An aspartate on a short helix of DNA polymerase III subunit psi, from Vibrio tapetis, is the landmark of the site explored here. Beside it lie a second helix and a stretch of loop, and the binder facing them is a 117-residue nanobody. Every structure and every effect on binding below is computed, judged by how a prediction model scores the interface, and none is measured.

Target: MSQHPYLEEMQIDQWIIHRPDNLVYGKDTRVISLSDDCLLLLVASGIPVGNDVEFFAKVAKSFGVALSQAQFIQASALDNVEVNDSTEWIWLTGMPEAAIQAVKQRWPDKKILSSLPLNQINDNNIERRALWQQIKSYE

Starting nanobody: QVQLVESGGGLVQAGDSLRLSCAASGRTENTYRMGWFRQAPGKERERVASIGQFGLYKDYADSVKGRFTISRDNAKRTLYLQMNTLKPEDTAVYYCAAYDFSGQDYWGQGTQVTVSS

Predicted starting complex, target first:
Amino acid sequence: MSQHPYLEEMQIDQWIIHRPDNLVYGKDTRVISLSDDCLLLLVASGIPVGNDVEFFAKVAKSFGVALSQAQFIQASALDNVEVNDSTEWIWLTGMPEAAIQAVKQRWPDKKILSSLPLNQINDNNIERRALWQQIKSYE
Amino acid sequence: QVQLVESGGGLVQAGDSLRLSCAASGRTENTYRMGWFRQAPGKERERVASIGQFGLYKDYADSVKGRFTISRDNAKRTLYLQMNTLKPEDTAVYYCAAYDFSGQDYWGQGTQVTVSS
């Protein structure tokens, strides 16, 4: 039984195949399309649980995004994601600096947040301040 | 439209290394995956390696694991294949390929790699 109602709202259908798979074999090459209502893409090593979901929801609310407007993918799936025009925010957690820069280059008009994994910033005032400064820079 | 041009093929001896390059031009921003394929005479084309748009997931055929390394430089729009410890069985025409998000695939004309014993 789920103890985290946000997990049900954050489920991501990353196994849907939208295109012929004539270049590669295997399930990890599938294209991932975000819903037309997705304003925020969270990229993390795993689905947030417990206090991390609450923290994520509070941060997203601070820049006007409800949980129902967010989707989550694992970092390994980022290679296969197609973002759409509705997606304003991409939040990269625990990503190498080279990947962060590649995302900024690929989507220069999106608002990119980068941070440590959620469980390493929730109780860390220095990391929370750094994240808030990024959010404010897009005002 | 995306255009792909391979280079770096040649004649080498078993045990040698080669580095293939694939220059991409045109509307390359929508290519989410690129790869290398090869075709030996009389055989079907086979996948050698593939890499996603951010290089986070790389895939290799069993026959080349540990010997070949795929990499991608998005700023230069170039795909690479580093081929180490080459064997005669690696002799083939090597093709660069790309997929875009609309389901279109693109192919180069190929570069010959010949490995003599």
């Amino acid at each position: 039984m789920s103890q985290h109602p946000y997990l049900e709202e954050m489920q991501i259908d990353q196994w849907i195949i939208h295109r012929p798979d004539n270049l590669v074999y295997g399930k990890d090459t599938r294209v991932i399309s975000l819903s037309d209502d997705c304003l925020l893409l969270l990229v993390a090593s795993g689905i947030p649980v417990g206090n991390d979901v609450e923290f994520f929801a509070k941060v997203a609310k601070s820049f006007g995004v409800a949980l129902s407007q967010a989707q989550f993918i694992q970092a390994s799936a980022l290679d296969n994601v197609e973002v759409n025009d509705s997606t304003e925010w991409i939040w990269l957690t625990g990503m190498p600096e080279a990947a962060i820069q590649a995302v900024k280059q690929r989507w220069p008009d999106k608002k990119i947040l980068s941070s440590l994994p959620l469980n390493q910033i929730n109780d860390n005032n220095i990391e929370r301040r750094a994240l808030w400064q990024q959010i404010k820079s897009y005002e | 439209q995306v255009q792909l041009v391979e280079s770096g093929g040649g004649l080498v001896q078993a045990g040698d290394s080669l580095r293939l390059s694939c220059a991409a031009s045109g509307r390359t921003e929508n290519t989410y995956r690129m790869g290398w394929f090869r075709q030996a005479p009389g055989k079907e084309r086979e996948r050698v390696a593939s890499i996603g748009q951010f290089g986070l997931y790389k895939d290799y055929a069993d026959s080349v694991k540990g010997r070949f390394t795929i990499s991608r430089d998005n700023a230069k729009r170039t795909l690479y294949l580093q081929m180490n410890t080459l064997k005669p069985e690696d002799t083939a025409v090597y093709y660069c390929a790309a997929y875009d998000f609309s389901g279109q695939d693109y192919w180069g004309q190929g570069t010959q790699v010949t490995v003599s014993s």

Numbering is sequential along each chain, with no antibody scheme. The aspartate is the target's D79, and the nanobody's CDR2 wraps around it: residues 54 to 57 hydrogen-bond to it through their backbone, while Q53 bonds to the target's backbone nearby. The nanobody's F54 lies among the target's L78, A102, V103, R106 and W107. Each mutant is built on the working design, the best so far, and compared with it.

## Mutant 1: positions 33, 55 and 57

R33S, G55E and Y57P together score far below the starting design. No reliable binding pose emerges, so explanations are tentative. Proline lacks the backbone NH that could bond to the target's D79, glutamate brings negative charge near that aspartate, and serine shortens a CDR1 side chain that reached the target's T29.

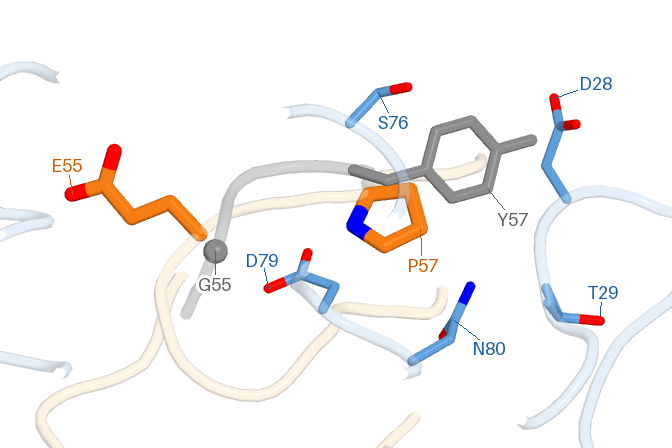
Y57P and G55E, overlaid on the earlier pose near the target's S76, D79 and N80, with old side chains gray, new ones orange and target residues blue. In every panel, a dashed line is a polar contact in that particular model; only those that persist from model to model count as bonds in the text.

## Mutant 2: positions 55, 98 and 101

With G55K, A98F and F101T, the modelled interaction gets far weaker, and the nanobody cannot be placed with confidence. Lysine might seem a match for the target's D79, but it may crowd the CDR2 turn. CDR3 also loses the ring that rested against the target's V31, V81 and E82, and gains bulk at 98, which had no lasting contact. The causes cannot be separated.

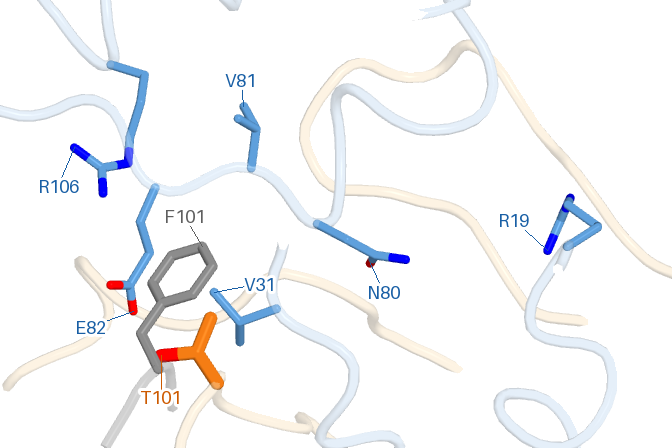
F101T beside the target's V31, V81 and E82.

## Mutant 3: positions 53, 57 and 59

The combination of Q53L, Y57H and D59Y is predicted to be severely damaging. The pose is too uncertain to read. Leucine cannot replace Q53's hydrogen bonds to the target's backbone at L78, D79 and V81, which is one plausible cause among these CDR2 changes.

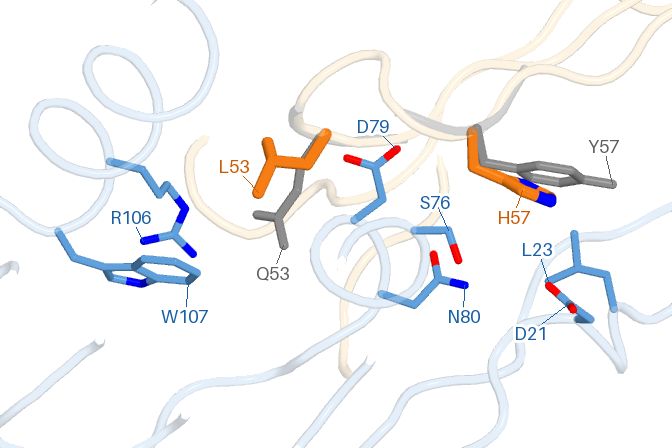
Y57H and Q53L near the target's S76, D79 and N80.

## Mutant 4: position 57

Y57T scores above the starting design and becomes the working design. Tyrosine held the target's D79 only through its backbone. Threonine keeps that bond, adds one from its side chain and settles against the target's S76, while the nanobody's Q53 gains a backbone bond to D79. A short side chain seems to put its hydroxyl where the carboxylate can use it.

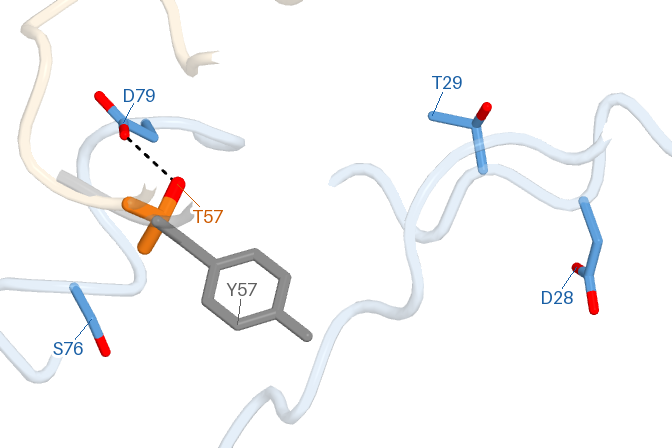
Y57T with the target's S76 and D79.

## Mutant 5: position 99

Y99R makes the modelled interaction much stronger and is carried forward. This CDR3 tyrosine only grazed the target's L23. Arginine lies along the target's Y25 and hydrogen-bonds to T29, apparently putting both its length and its polar tip to use. The nanobody's R33 and framework R47 also meet Y25 now, and R33 reaches the target's K27, suggesting a second anchor on this loop.

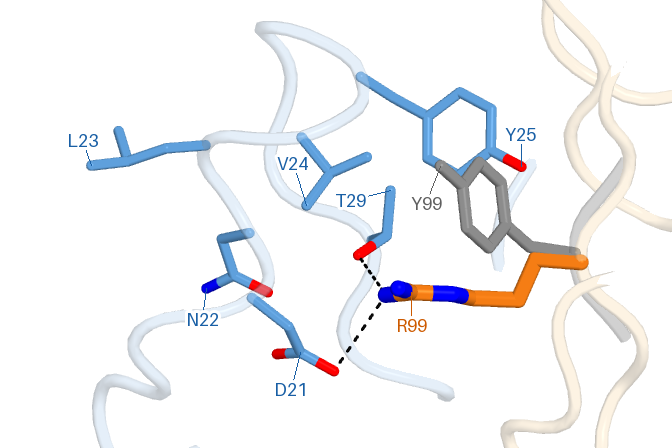
Y99R among the target's L23, Y25 and T29.

## Mutant 6: position 58

K58I is predicted to be tolerated, with no clear gain, so the working design stands. Lysine and isoleucine alike just brush the target's K27, which probably leaves this CDR2 side chain little to contribute.

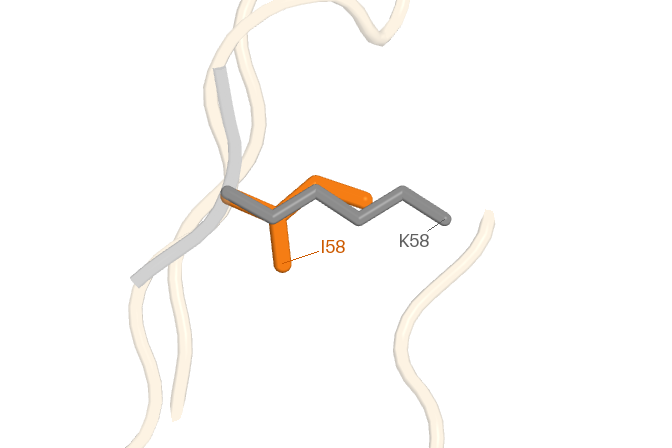
K58I, with no target residue close enough to draw.

## Mutant 7: position 99

R99N scores below the working design and is dropped. Asparagine still touches the target's Y25 and forms hydrogen bonds to it and N22, but the bond to T29 is gone. Elsewhere, the nanobody's Y32 and L56 lose touch with the target's N80 and A99, respectively. Arginine's longer reach seems to matter more than polarity alone.

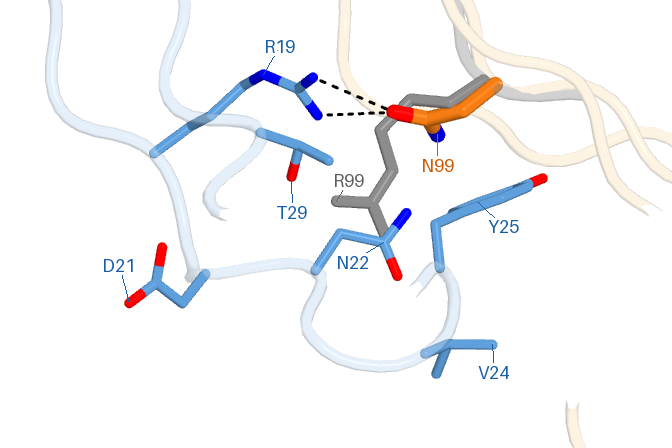
R99N near the target's N22, Y25 and T29.

## Mutant 8: position 29

E29S leaves the score about level and is not kept. This CDR1 residue bonds to the target's R106 through its backbone, which serine does too. The glutamate's charge appears dispensable, despite the arginine nearby.

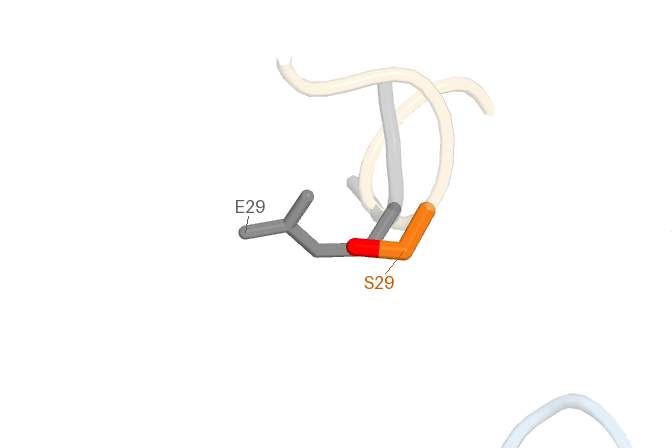
E29S, with no target residue near enough to be shown.

## Mutant 9: position 103

With G103L, the modelled interaction is essentially unchanged, and glycine stays. Leucine gives this previously unengaged CDR3 position glancing contacts with the target's P20, D21 and V31. Meanwhile the nanobody's Y32, R33 and L56 each lose some contact, perhaps offsetting any benefit.

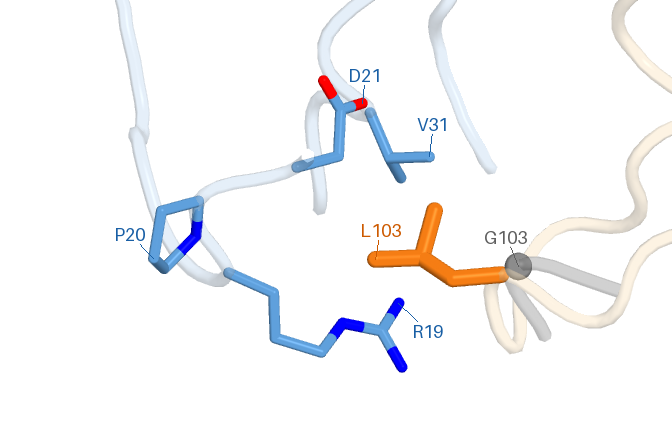
G103L beside the target's P20, D21 and V31.

## Mutant 10: positions 32, 35 and 59

Y32L, G35D and D59Q score far below the working design. In CDR1, Y32 bonded to the backbone of the target's T29 and lay against T29, V31 and N80; leucine keeps only N80. Position 35 loses its faint touch on the target's Y25, and 59 leaves G26 and K27. The nanobody's R33 and F37 also lose contacts with that loop. A new salt bridge from its R99 to the target's D28 does not appear to compensate.

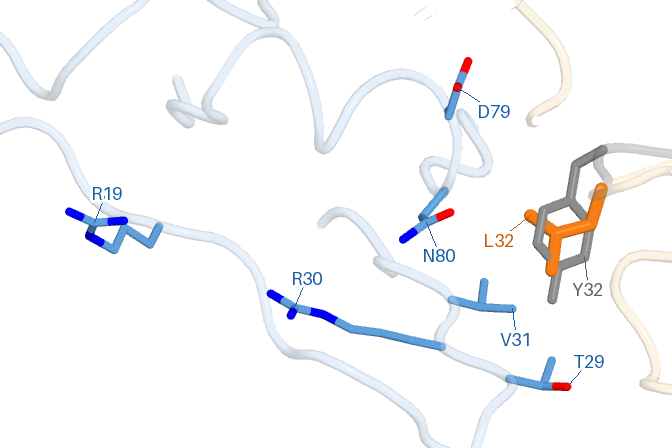
Y32L with the target's T29, V31 and N80.

## Mutant 11: positions 56, 57 and 101

L56F, T57Y and F101R are predicted to be heavily damaging as a group. F56 still reaches the target's M95 and A99 but leaves L78 and P96. Y57 gives up threonine's side-chain bond to D79, undoing an earlier gain. R101 trades snug aromatic contacts for a position near the target's R106, where like charges probably repel. The nanobody's R99 also loses its bond to T29.

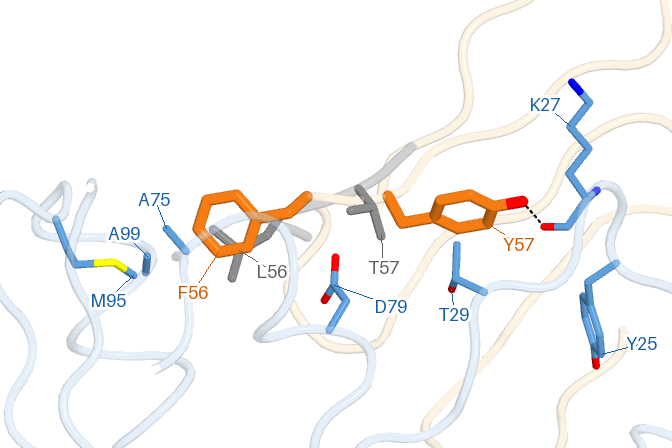
L56F and T57Y around the target's D79, M95 and A99.

## Mutant 12: position 53

Q53F weakens the modelled interaction and is set aside. Phenylalanine leans against the target's R106, forfeiting glutamine's hydrogen bonds to D79 and V81, and the nanobody's Y32 and R33 lose contacts too. Exposed backbone needs polar partners, which probably explains why a ring is a poor substitute.

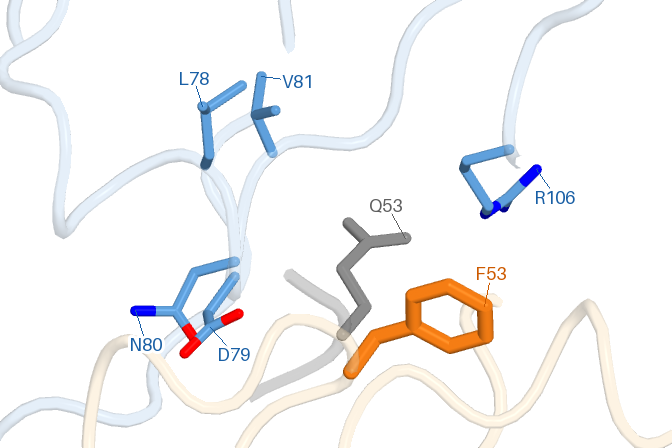
Q53F near the target's D79, V81 and R106.

## Mutant 13: position 52

G52E alone scores far below the working design. The glycine sat at the edge of the target's D79, and with glutamate no dependable pose is found. Crowding at the start of the CDR2 turn is a likely reason, possibly compounded by repulsion between the acids.

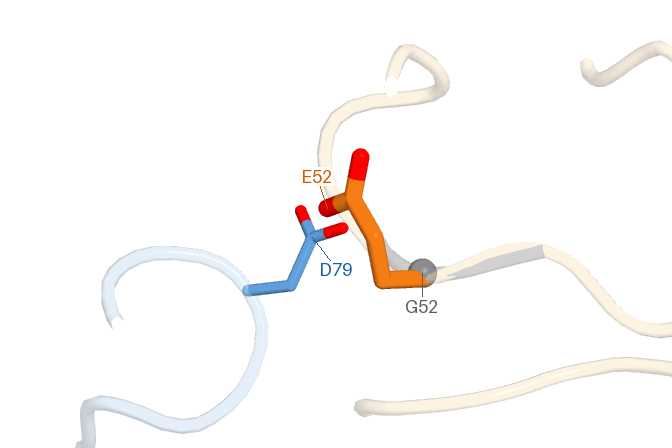
G52E, overlaid on the earlier pose beside the target's D79.

## Mutant 14: positions 29, 32 and 52

Under E29L, Y32M and G52F, the modelled interaction becomes much weaker. L29 loses the backbone bond to the target's R106, and M32 only skims V31 and D79. F52 presses against the target's T29 and D79, while neighbouring Q53 loses its backbone bond to D79 and gains a bond to R106. This fits the idea that 52 has little room, though the loss of Y32 could matter as much.

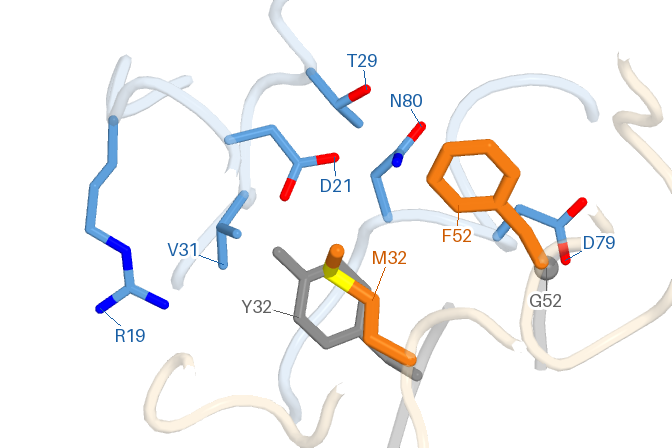
Y32M and G52F near the target's T29, V31 and D79.

## Mutant 15: positions 30, 34 and 55

N30R, M34Y and G55A are together predicted to be advantageous, and all are kept. In CDR1, position 30 swaps a hydrogen bond to the target's R106 for a salt bridge with E82. Y34 and A55 remain marginal contacts with the target's Y25 and D79, respectively, and the nanobody's D105 gains a hydrogen bond to Y25. The salt bridge is an appealing explanation, but no mutant tests it alone.

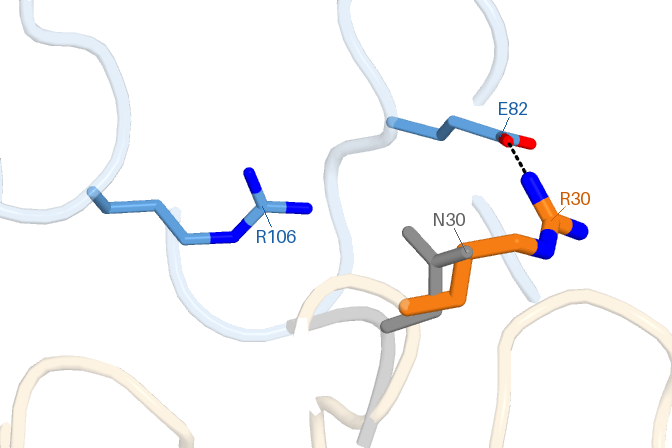
N30R with the target's E82 and R106.

## What the target wants

The best design overall is mutant 15, carrying N30R, M34Y, G55A, Y57T and Y99R. It scores far above the start, with a confidently predicted interface.

Final nanobody: QVQLVESGGGLVQAGDSLRLSCAASGRTERTYRYGWFRQAPGKERERVASIGQFALTKDYADSVKGRFTISRDNAKRTLYLQMNTLKPEDTAVYYCAARDFSGQDYWGQGTQVTVSS

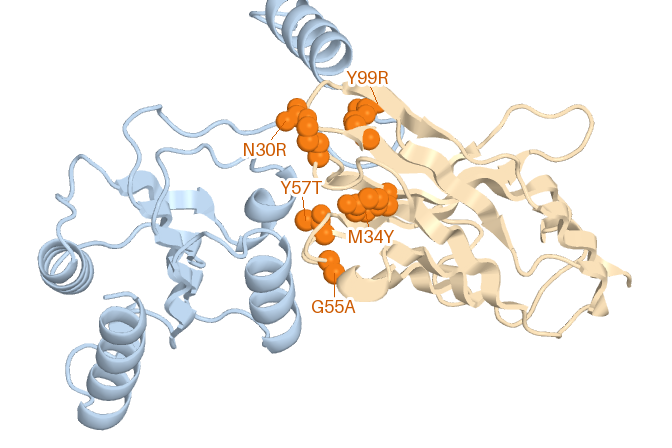
The final complex, with the target pale blue, the nanobody pale orange and side chains that differ from the start as orange spheres.

Around the target's D79, the predictions favor a compact CDR2 rich in hydrogen bonds: glycine at 52, glutamine at 53, a small residue at 55 and threonine at 57. The nanobody's F54 and L56 supply hydrophobic contact alongside, although F54 is never varied.

At the target's Y25 and T29, they favor a long hydrogen-bond donor, arginine, at nanobody position 99, supported by R33, R47 and D105. Aromatics at 32 and 101 cover the target's V31, and arginine at 30 pairs with its E82, though these positions change only in combinations. Nanobody positions 29, 58 and 103 accept the single substitutions tried without benefit.

The predictions argue against glutamate at 52, a hydrophobic residue at 53 and shortening R99. More tentatively, they disfavor bulk at 52, long charged side chains at 55, and positive charge at 101 near the target's R106.